Substitutions in a nanobody against UPF0235 protein HY329_02040

The target is the bacterial UPF0235 protein HY329_02040: MTAHLDVRVQPGAKRESVTAQPDGSLRVSVRAPALEGRANRAVEELLAKTLGIPRSRVRIIRGESARQKVVEVETLDAEECLRRIGS

The starting nanobody, numbered sequentially along its chain: DVQLVESGGGLVNPGGSLRLSCAASGRTISTYAMGWFRQAPGKEREFVVAISSSGMTDDAVSLEGRFTISRDNAKNTVYLQINSLRPEDTAVYYCASIRRPGSFGFDRPSDYAYWGQGTLVTVSS

Computed backbone of the complex, before any changes:
Amino acid sequence: MTAHLDVRVQPGAKRESVTAQPDGSLRVSVRAPALEGRANRAVEELLAKTLGIPRSRVRIIRGESARQKVVEVETLDAEECLRRIGS
Amino acid sequence: DVQLVESGGGLVNPGGSLRLSCAASGRTISTYAMGWFRQAPGKEREFVVAISSSGMTDDAVSLEGRFTISRDNAKNTVYLQINSLRPEDTAVYYCASIRRPGSFGFDRPSDYAYWGQGTLVTVSS
């Protein structure tokens, strides 16, 4: 199973969070700045922690420099991802 | 032939604003994603902003929301609004049109088939 999640990222945030939106997309805030890939790594780490899966199963596949990203999650489908985020 | 022509570049003071235009011909821009990229001296071309065919916009996270894309379908033209200009924004700005409809993600130059010649923005230091 593989999920592709639409994510909008806020780097440099005071507080970290992962929030599901009504349309099934995610808002992800990380403390890491938008510098040298730091925010991207923090997004992958935070999502893996939030989903309760190994970091290696979470990867940004599109939008590496953009606020809008596509994140690939292995071993879960999108419904299960949203269920875990909403819990 | 698809052609993109940028205009509106020039010399501006730090903290200022500038609006760039990109007039398109040979393609109806309302049905394609359009993007702005920039290239500073000695650096690689980098993503600035994009607008999808549905009108959704995206921007480079490193630019802190200072750049806004808009589209006027009646004029077949896209715009780049640049606010709070900084010396590091000095670059040649390029308008681009997506290669294929239905692409996901817009920040890769390789996804774009048509490019303008660029317009130079210089921010005094």

Every structure here is computed, and every verdict on binding comes from a predicted score for the interface, not from a measurement.

What does R108K, in the binder's CDR3, do to the starting design, our first reference? It is predicted to impair binding. Arg108 hydrogen-bonds to the backbone of target Ile61 and forms a salt bridge with target Glu64, though it also lies near the like-charged Arg62. Lysine keeps the charge but has fewer hydrogen-bond donors, which may matter here. The variant has no reliable pose, so its contacts are unknown.

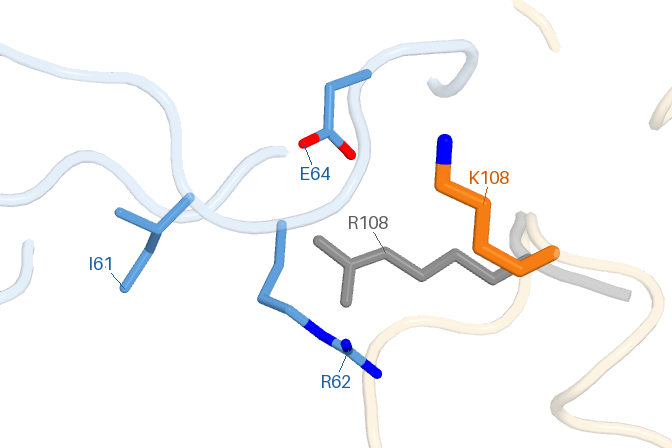
R108K beside target Ile61, Arg62 and Glu64, with the old side chain in gray, the new one in orange and target residues in blue. Throughout, dashed lines are the polar contacts of just the one model drawn; the description keeps to bonds found in a majority of the models.

How does R108F fare at the same position? It is inferior by the score, and its placement is also uncertain. A phenyl ring can supply neither the hydrogen bond to target Ile61 nor the charge that pairs with Glu64.

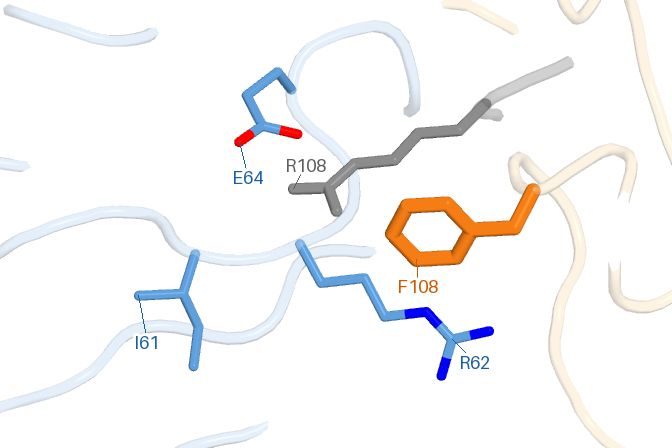
R108F with target Ile61, Arg62 and Glu64.

What comes of D58N/F104Y/G105R, spanning CDR2 and CDR3? Predicted binding weakens. In the reference, Asp58 hydrogen-bonds to the backbone of target Arg67 and Gln68, Phe104 grazes target Arg62, and the backbone of Gly105 bonds to that same arginine. Replacing the glycine with arginine could restrict the loop and bring like charges together, but without a dependable pose no single substitution can be blamed.

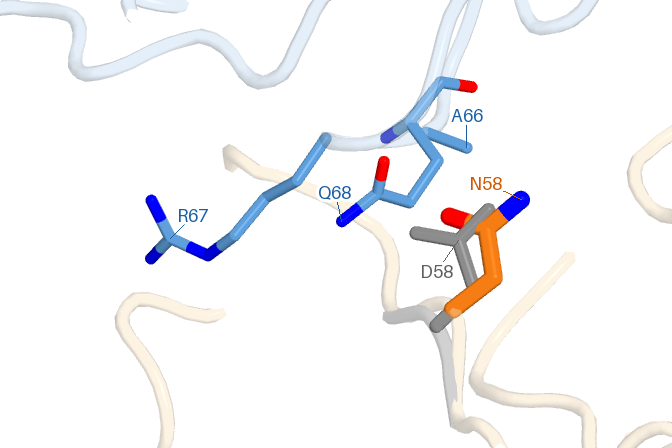
D58N, laid onto the earlier design's pose, with target Ala66, Arg67 and Gln68.

What happens with the smaller side chains of T57G/F104A/F106L? The variant is inferior by the score and does not dock convincingly. Thr57 in CDR2 only brushes target Arg8 and Gln68, and both CDR3 phenylalanines are marginal neighbors of Arg62. Such light contacts explain little, although these residues might help shape their loops.

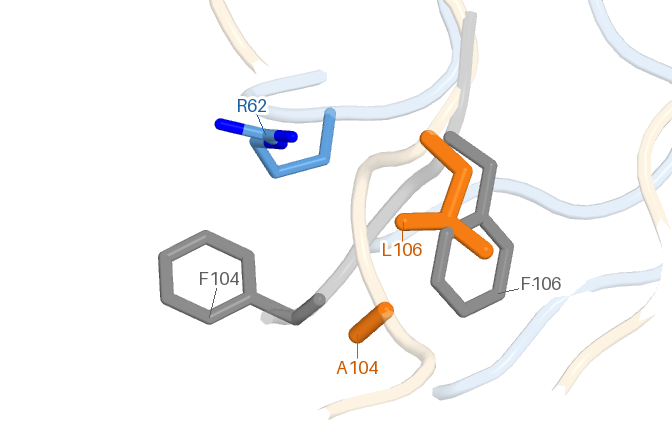
F104A and F106L, laid onto the earlier design's pose, near target Arg62.

How does F104L/F106L/R108D, all within CDR3, compare? It is expected to impair binding, and the model cannot place it with confidence. Both rings near target Arg62 are gone, and the charge at binder position 108 is reversed. Aspartate might suit Arg62, but it could be repelled by Glu64, the former salt-bridge partner.

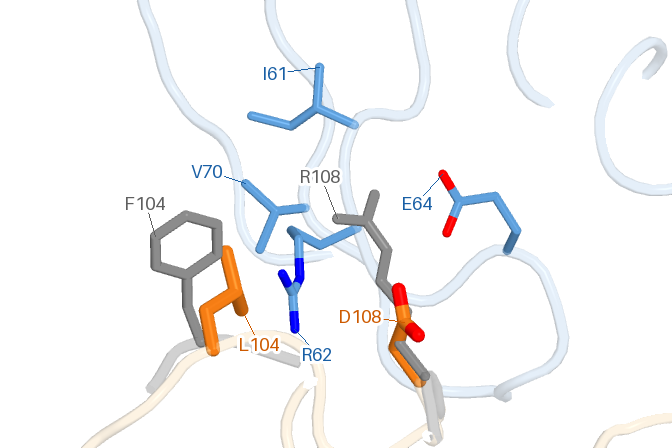
F104L and R108D, laid onto the earlier design's pose, with target Ile61, Arg62, Glu64 and Val70.

What is the effect of I29V in CDR1? It is predicted to improve binding, and this variant becomes the reference. Neither isoleucine nor the slightly smaller valine makes lasting contact with the target, so any benefit is presumably indirect. In the new model, binder Phe104 lies against target Arg62 and hydrogen-bonds to it through the backbone, while Arg108 keeps its bond to Ile61 but no longer pairs with Glu64.

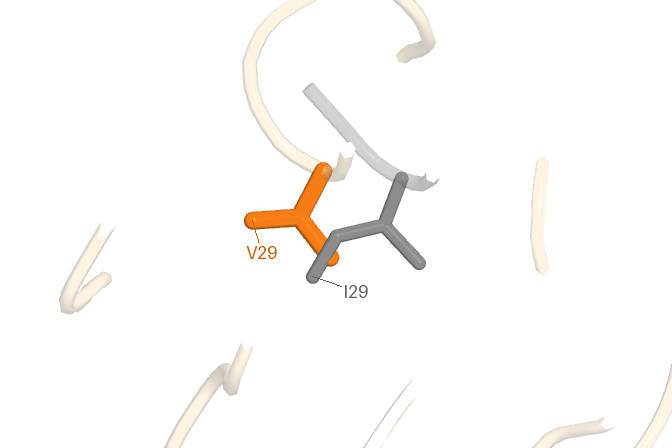
I29V, with no target residue close enough to be drawn.

With Val29 in place, what does D58S/D59R/F104L do? It is far inferior by the score, with no trustworthy pose. Binder Asp59 in CDR2 holds target Arg67 through a backbone-to-backbone hydrogen bond and a salt bridge, and arginine would turn that charge attraction into repulsion. This is a plausible cause, but the side chains of Asp58, against target Gln68, and Phe104, against Arg62, change too.

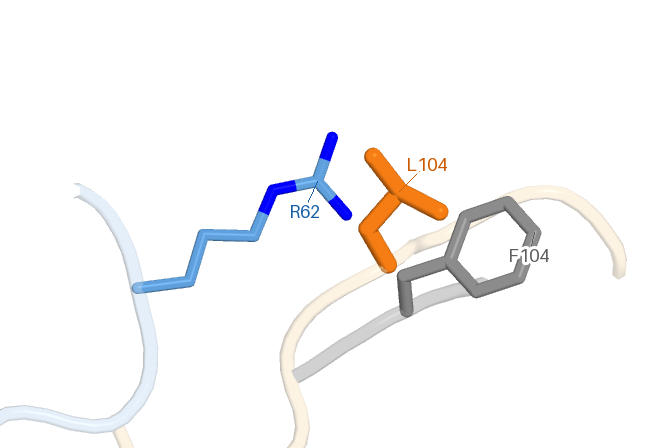
F104L, laid onto the earlier design's pose, near target Arg62.

Where does D58N/F106D/R108K stand? It is superior by the score and takes over as the reference. Asn58 preserves the bonds to the backbone of target Arg67 and Gln68 and still rests on Gln68, so these contacts do not seem to need a charge. Asp106 forms a salt bridge with target Arg62, where the phenylalanine had no stable contact. Lys108 trades the bond to target Ile61 for a salt bridge with Glu64. Meanwhile, the binder's framework Val61 stops packing against target Arg67, and Phe104 loses its backbone bond to Arg62.

Complementary charges may explain the gain, but no one substitution can take the credit. R108K alone was inferior in the starting design, so its effect appears to depend on the surrounding sequence.

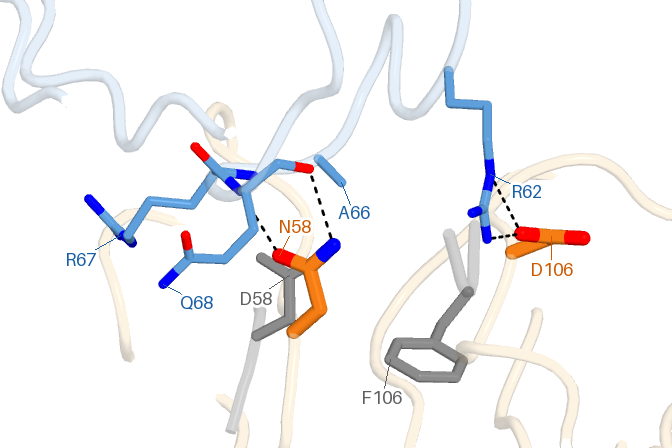
D58N and F106D with target Arg62, Ala66, Arg67 and Gln68.

What follows from M56I/T57S/D106F? The prediction is for weaker binding. CDR2 position 56 stays clear of the target, and Ser57 merely skims target Arg8 and Gln68. Phe106 exchanges the salt bridge for packing against target Arg62, Gly63 and Val70. Binder Asp111 in CDR3 now pairs with Arg62, and binder Val61 again meets Arg67. These contacts look reasonable and do not account for the decline.

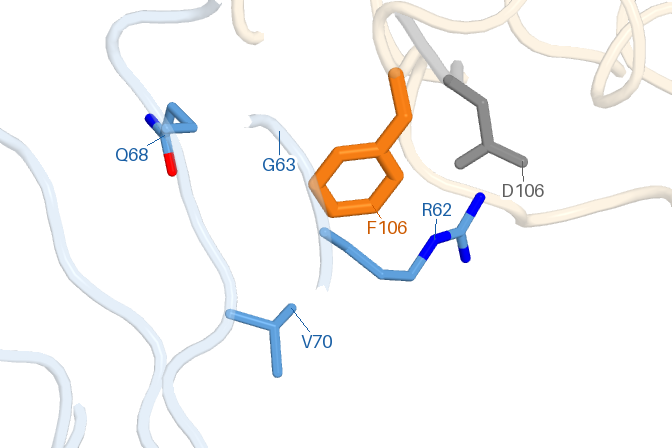
D106F with target Arg62, Gly63, Gln68 and Val70.

How is T57I/D59E/D107L judged? It is predicted to impair binding greatly, and no reliable pose emerges. In the reference, CDR3 Asp107 sits against target Gly63 and hydrogen-bonds to the backbone of Glu64 and Ser65, as well as to the serine side chain. Leucine's side chain cannot make such bonds to this loop. Glutamate at 59 also lengthens the partner of target Arg67, and Ile57 adds bulk near Gln68, so the cause may be shared.

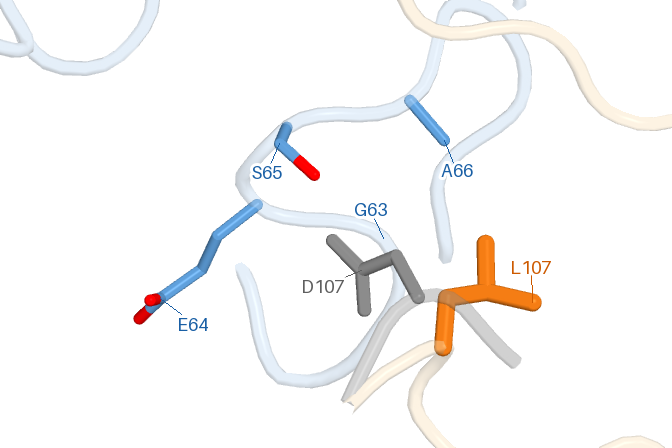
D107L, laid onto the earlier design's pose, with target Gly63, Glu64, Ser65 and Ala66.

What does K108S do on its own? It is inferior by the score. Lys108 reaches target Glu64, whereas the short, neutral serine makes no persistent contact. The lost salt bridge is the likely reason, which suggests that length and positive charge are useful here.

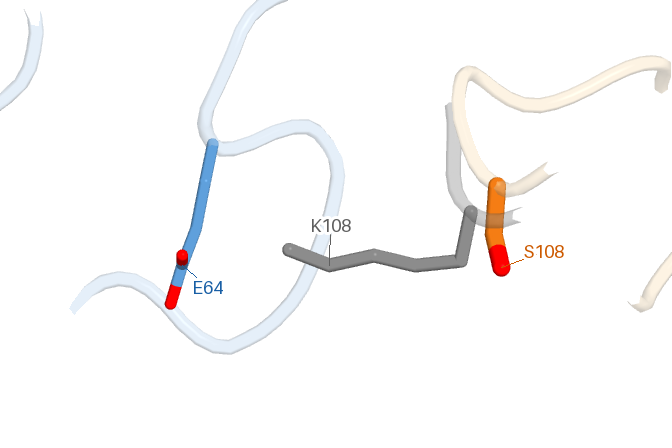
K108S with target Glu64.

And N58E/D106E/D107G? Predicted binding falls sharply, and the variant has no well-defined position on the target. Glutamates replace the shorter Asn58, which bonds to the backbone of target Arg67 and Gln68, and Asp106, which pairs with Arg62. Glycine removes the side chain that engages the target loop from Gly63 to Ser65. Both variants that replace Asp107 are far inferior, which hints at its importance without isolating it.

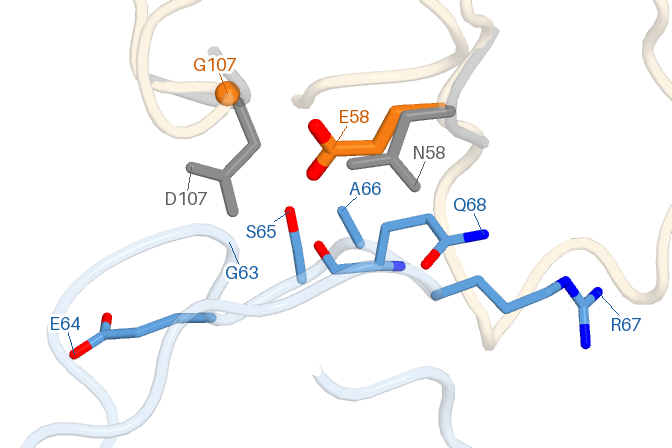
D107G and N58E, laid onto the earlier design's pose, with target Gly63 through Gln68.

What is the result of T57S/I98D/D106F? It is predicted to improve binding and becomes the reference. Ser57 and CDR3 Asp98 have no sustained contact with the target. Phe106 gives up aspartate's salt bridge and lies against target Arg62, Lys69 and Val70, where a ring suits the valine and the hydrocarbon stems of the basic residues. Binder Asp111 takes over the pairing with Arg62, and binder Val61 gains packing with target Arg67 while losing it with Pro11.

The inferior M56I/T57S/D106F shares two of these substitutions. The difference therefore lies in adding Asp98, keeping Met56, or both, perhaps through loop shape, since neither touches the target steadily.

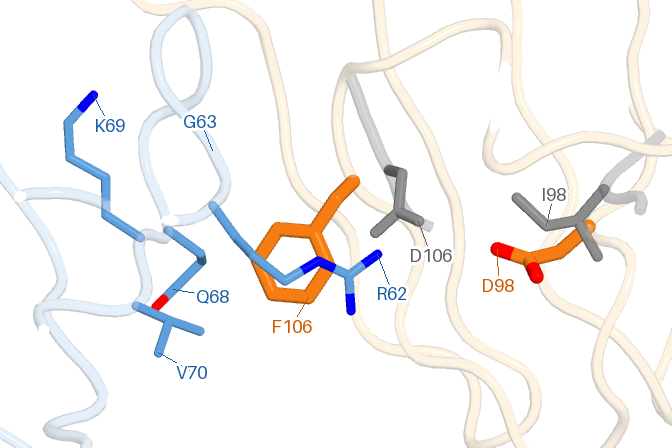
D106F and I98D with target Arg62, Gly63, Gln68, Lys69 and Val70.

What does D111E change? It is about level by the score, so the reference keeps Asp111. Glutamate forms the same salt bridge with target Arg62, suggesting that either length of acidic side chain fits.

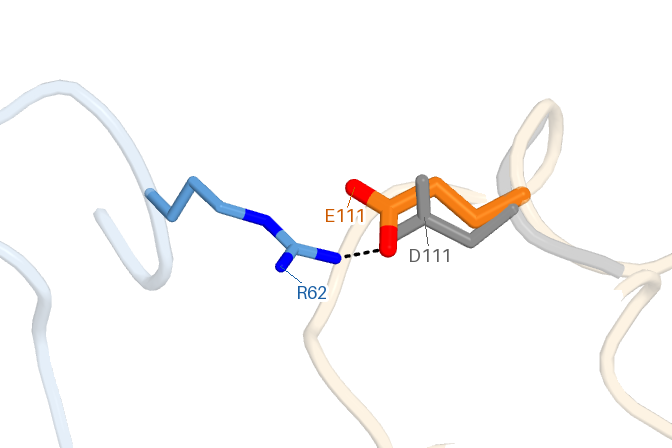
D111E with target Arg62.

How does D59S/F104L/D111L perform? By the score, it is far inferior. Ser59 retains the backbone bond to target Arg67 but loses the salt bridge. Leu104 lacks the packing that Phe104 now makes with target Gln68, and Leu111 only grazes Arg62. New contact between binder Val61 and target Ala66 apparently cannot offset these combined losses.

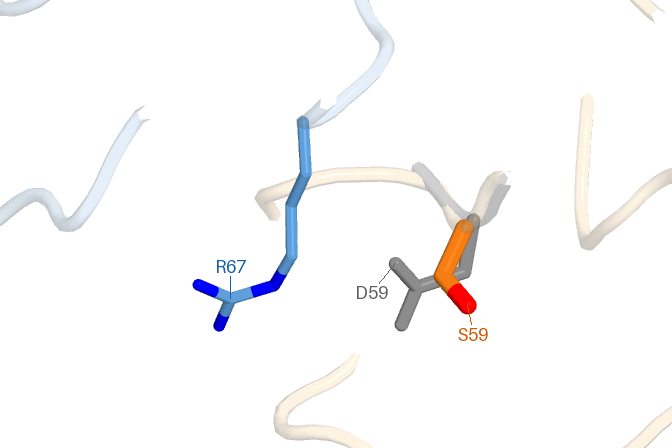
D59S with target Arg67.

What about F106H? It is expected to impair binding substantially. Histidine still lies against target Arg62 and adds a hydrogen bond to it, but the packing with Lys69 and Val70 disappears. The smaller, more polar ring seems to offer neither phenylalanine's hydrophobic coverage nor the charge pairing that aspartate made here.

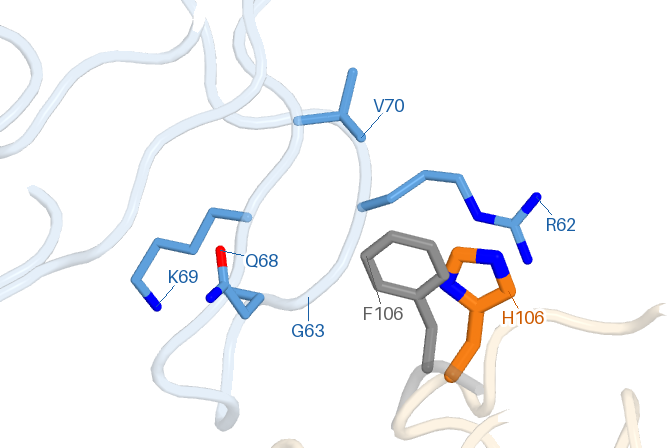
F106H with target Arg62, Gly63, Gln68, Lys69 and Val70.

What does D111G do? It is predicted to cause a large loss of binding. Glycine loses the salt bridge with target Arg62, and other contacts shift. Binder Phe104 moves from target Gln68 to Arg62, Phe106 leaves Val70, Asp107 swaps its bond to the Ser65 side chain for one to the Ala66 backbone, and binder Val61 picks up Pro11. Since glutamate is tolerated, the acidic group probably helps hold CDR3 in place, though glycine's flexibility may also contribute.

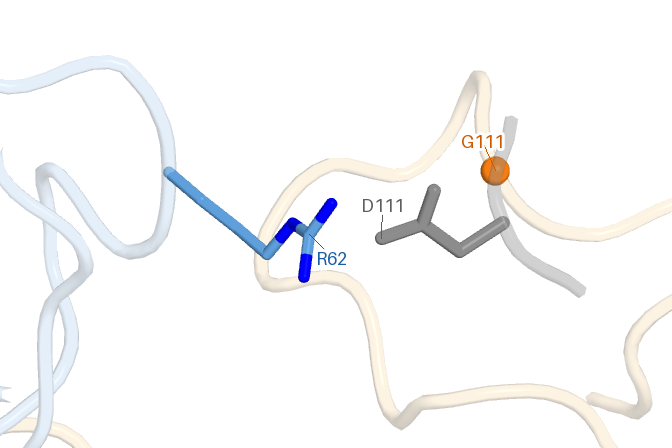
D111G with target Arg62.

The best design overall carries I29V/T57S/D58N/I98D/R108K, with Phe106 restored. It is far superior to the start by the score, although its predicted interface is only moderately confident.

Its sequence is: DVQLVESGGGLVNPGGSLRLSCAASGRTVSTYAMGWFRQAPGKEREFVVAISSSGMSNDAVSLEGRFTISRDNAKNTVYLQINSLRPEDTAVYYCASDRRPGSFGFDKPSDYAYWGQGTLVTVSS

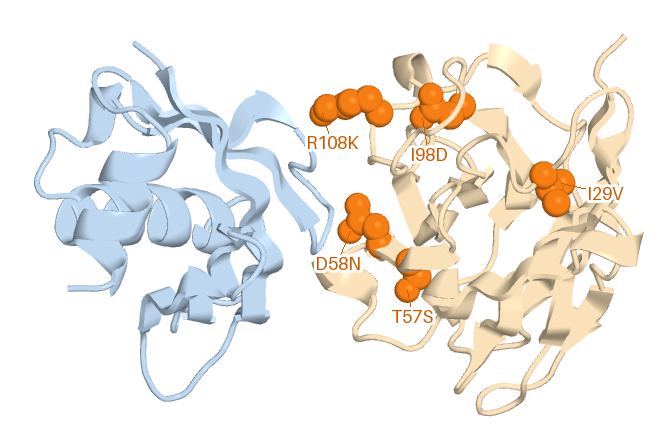
The whole final complex, with the target in pale blue, the binder in pale orange and the side chains that differ from the start as orange spheres.

The predictions favor a binder that grips the target from Arg62 to Val70, a loop and its flanking strands. In CDR3, they favor an acid at 111 for target Arg62, phenylalanine at 106 across Arg62, Lys69 and Val70, and a long, positive residue at 108 for Glu64. Asp107 bonds to the loop from Gly63 to Ser65 and Phe104 rests on Gln68, although neither was changed alone.

In CDR2, the favored arrangement has asparagine or aspartate at 58 against the backbone of target Arg67 and Gln68, with Asp59 pairing with Arg67. The binder's framework adds hydrophobic support, with Phe47 on target Ala66 and Val61 on Ala34 and Arg67, plus a backbone bond from Val61 to Ser65. Val29, and possibly Asp98, appear to help indirectly.

The predictions argue against glycine at binder position 111, histidine at 106, and serine or phenylalanine at 108. Less directly, they also discourage replacing Asp59, Phe104 or Asp107.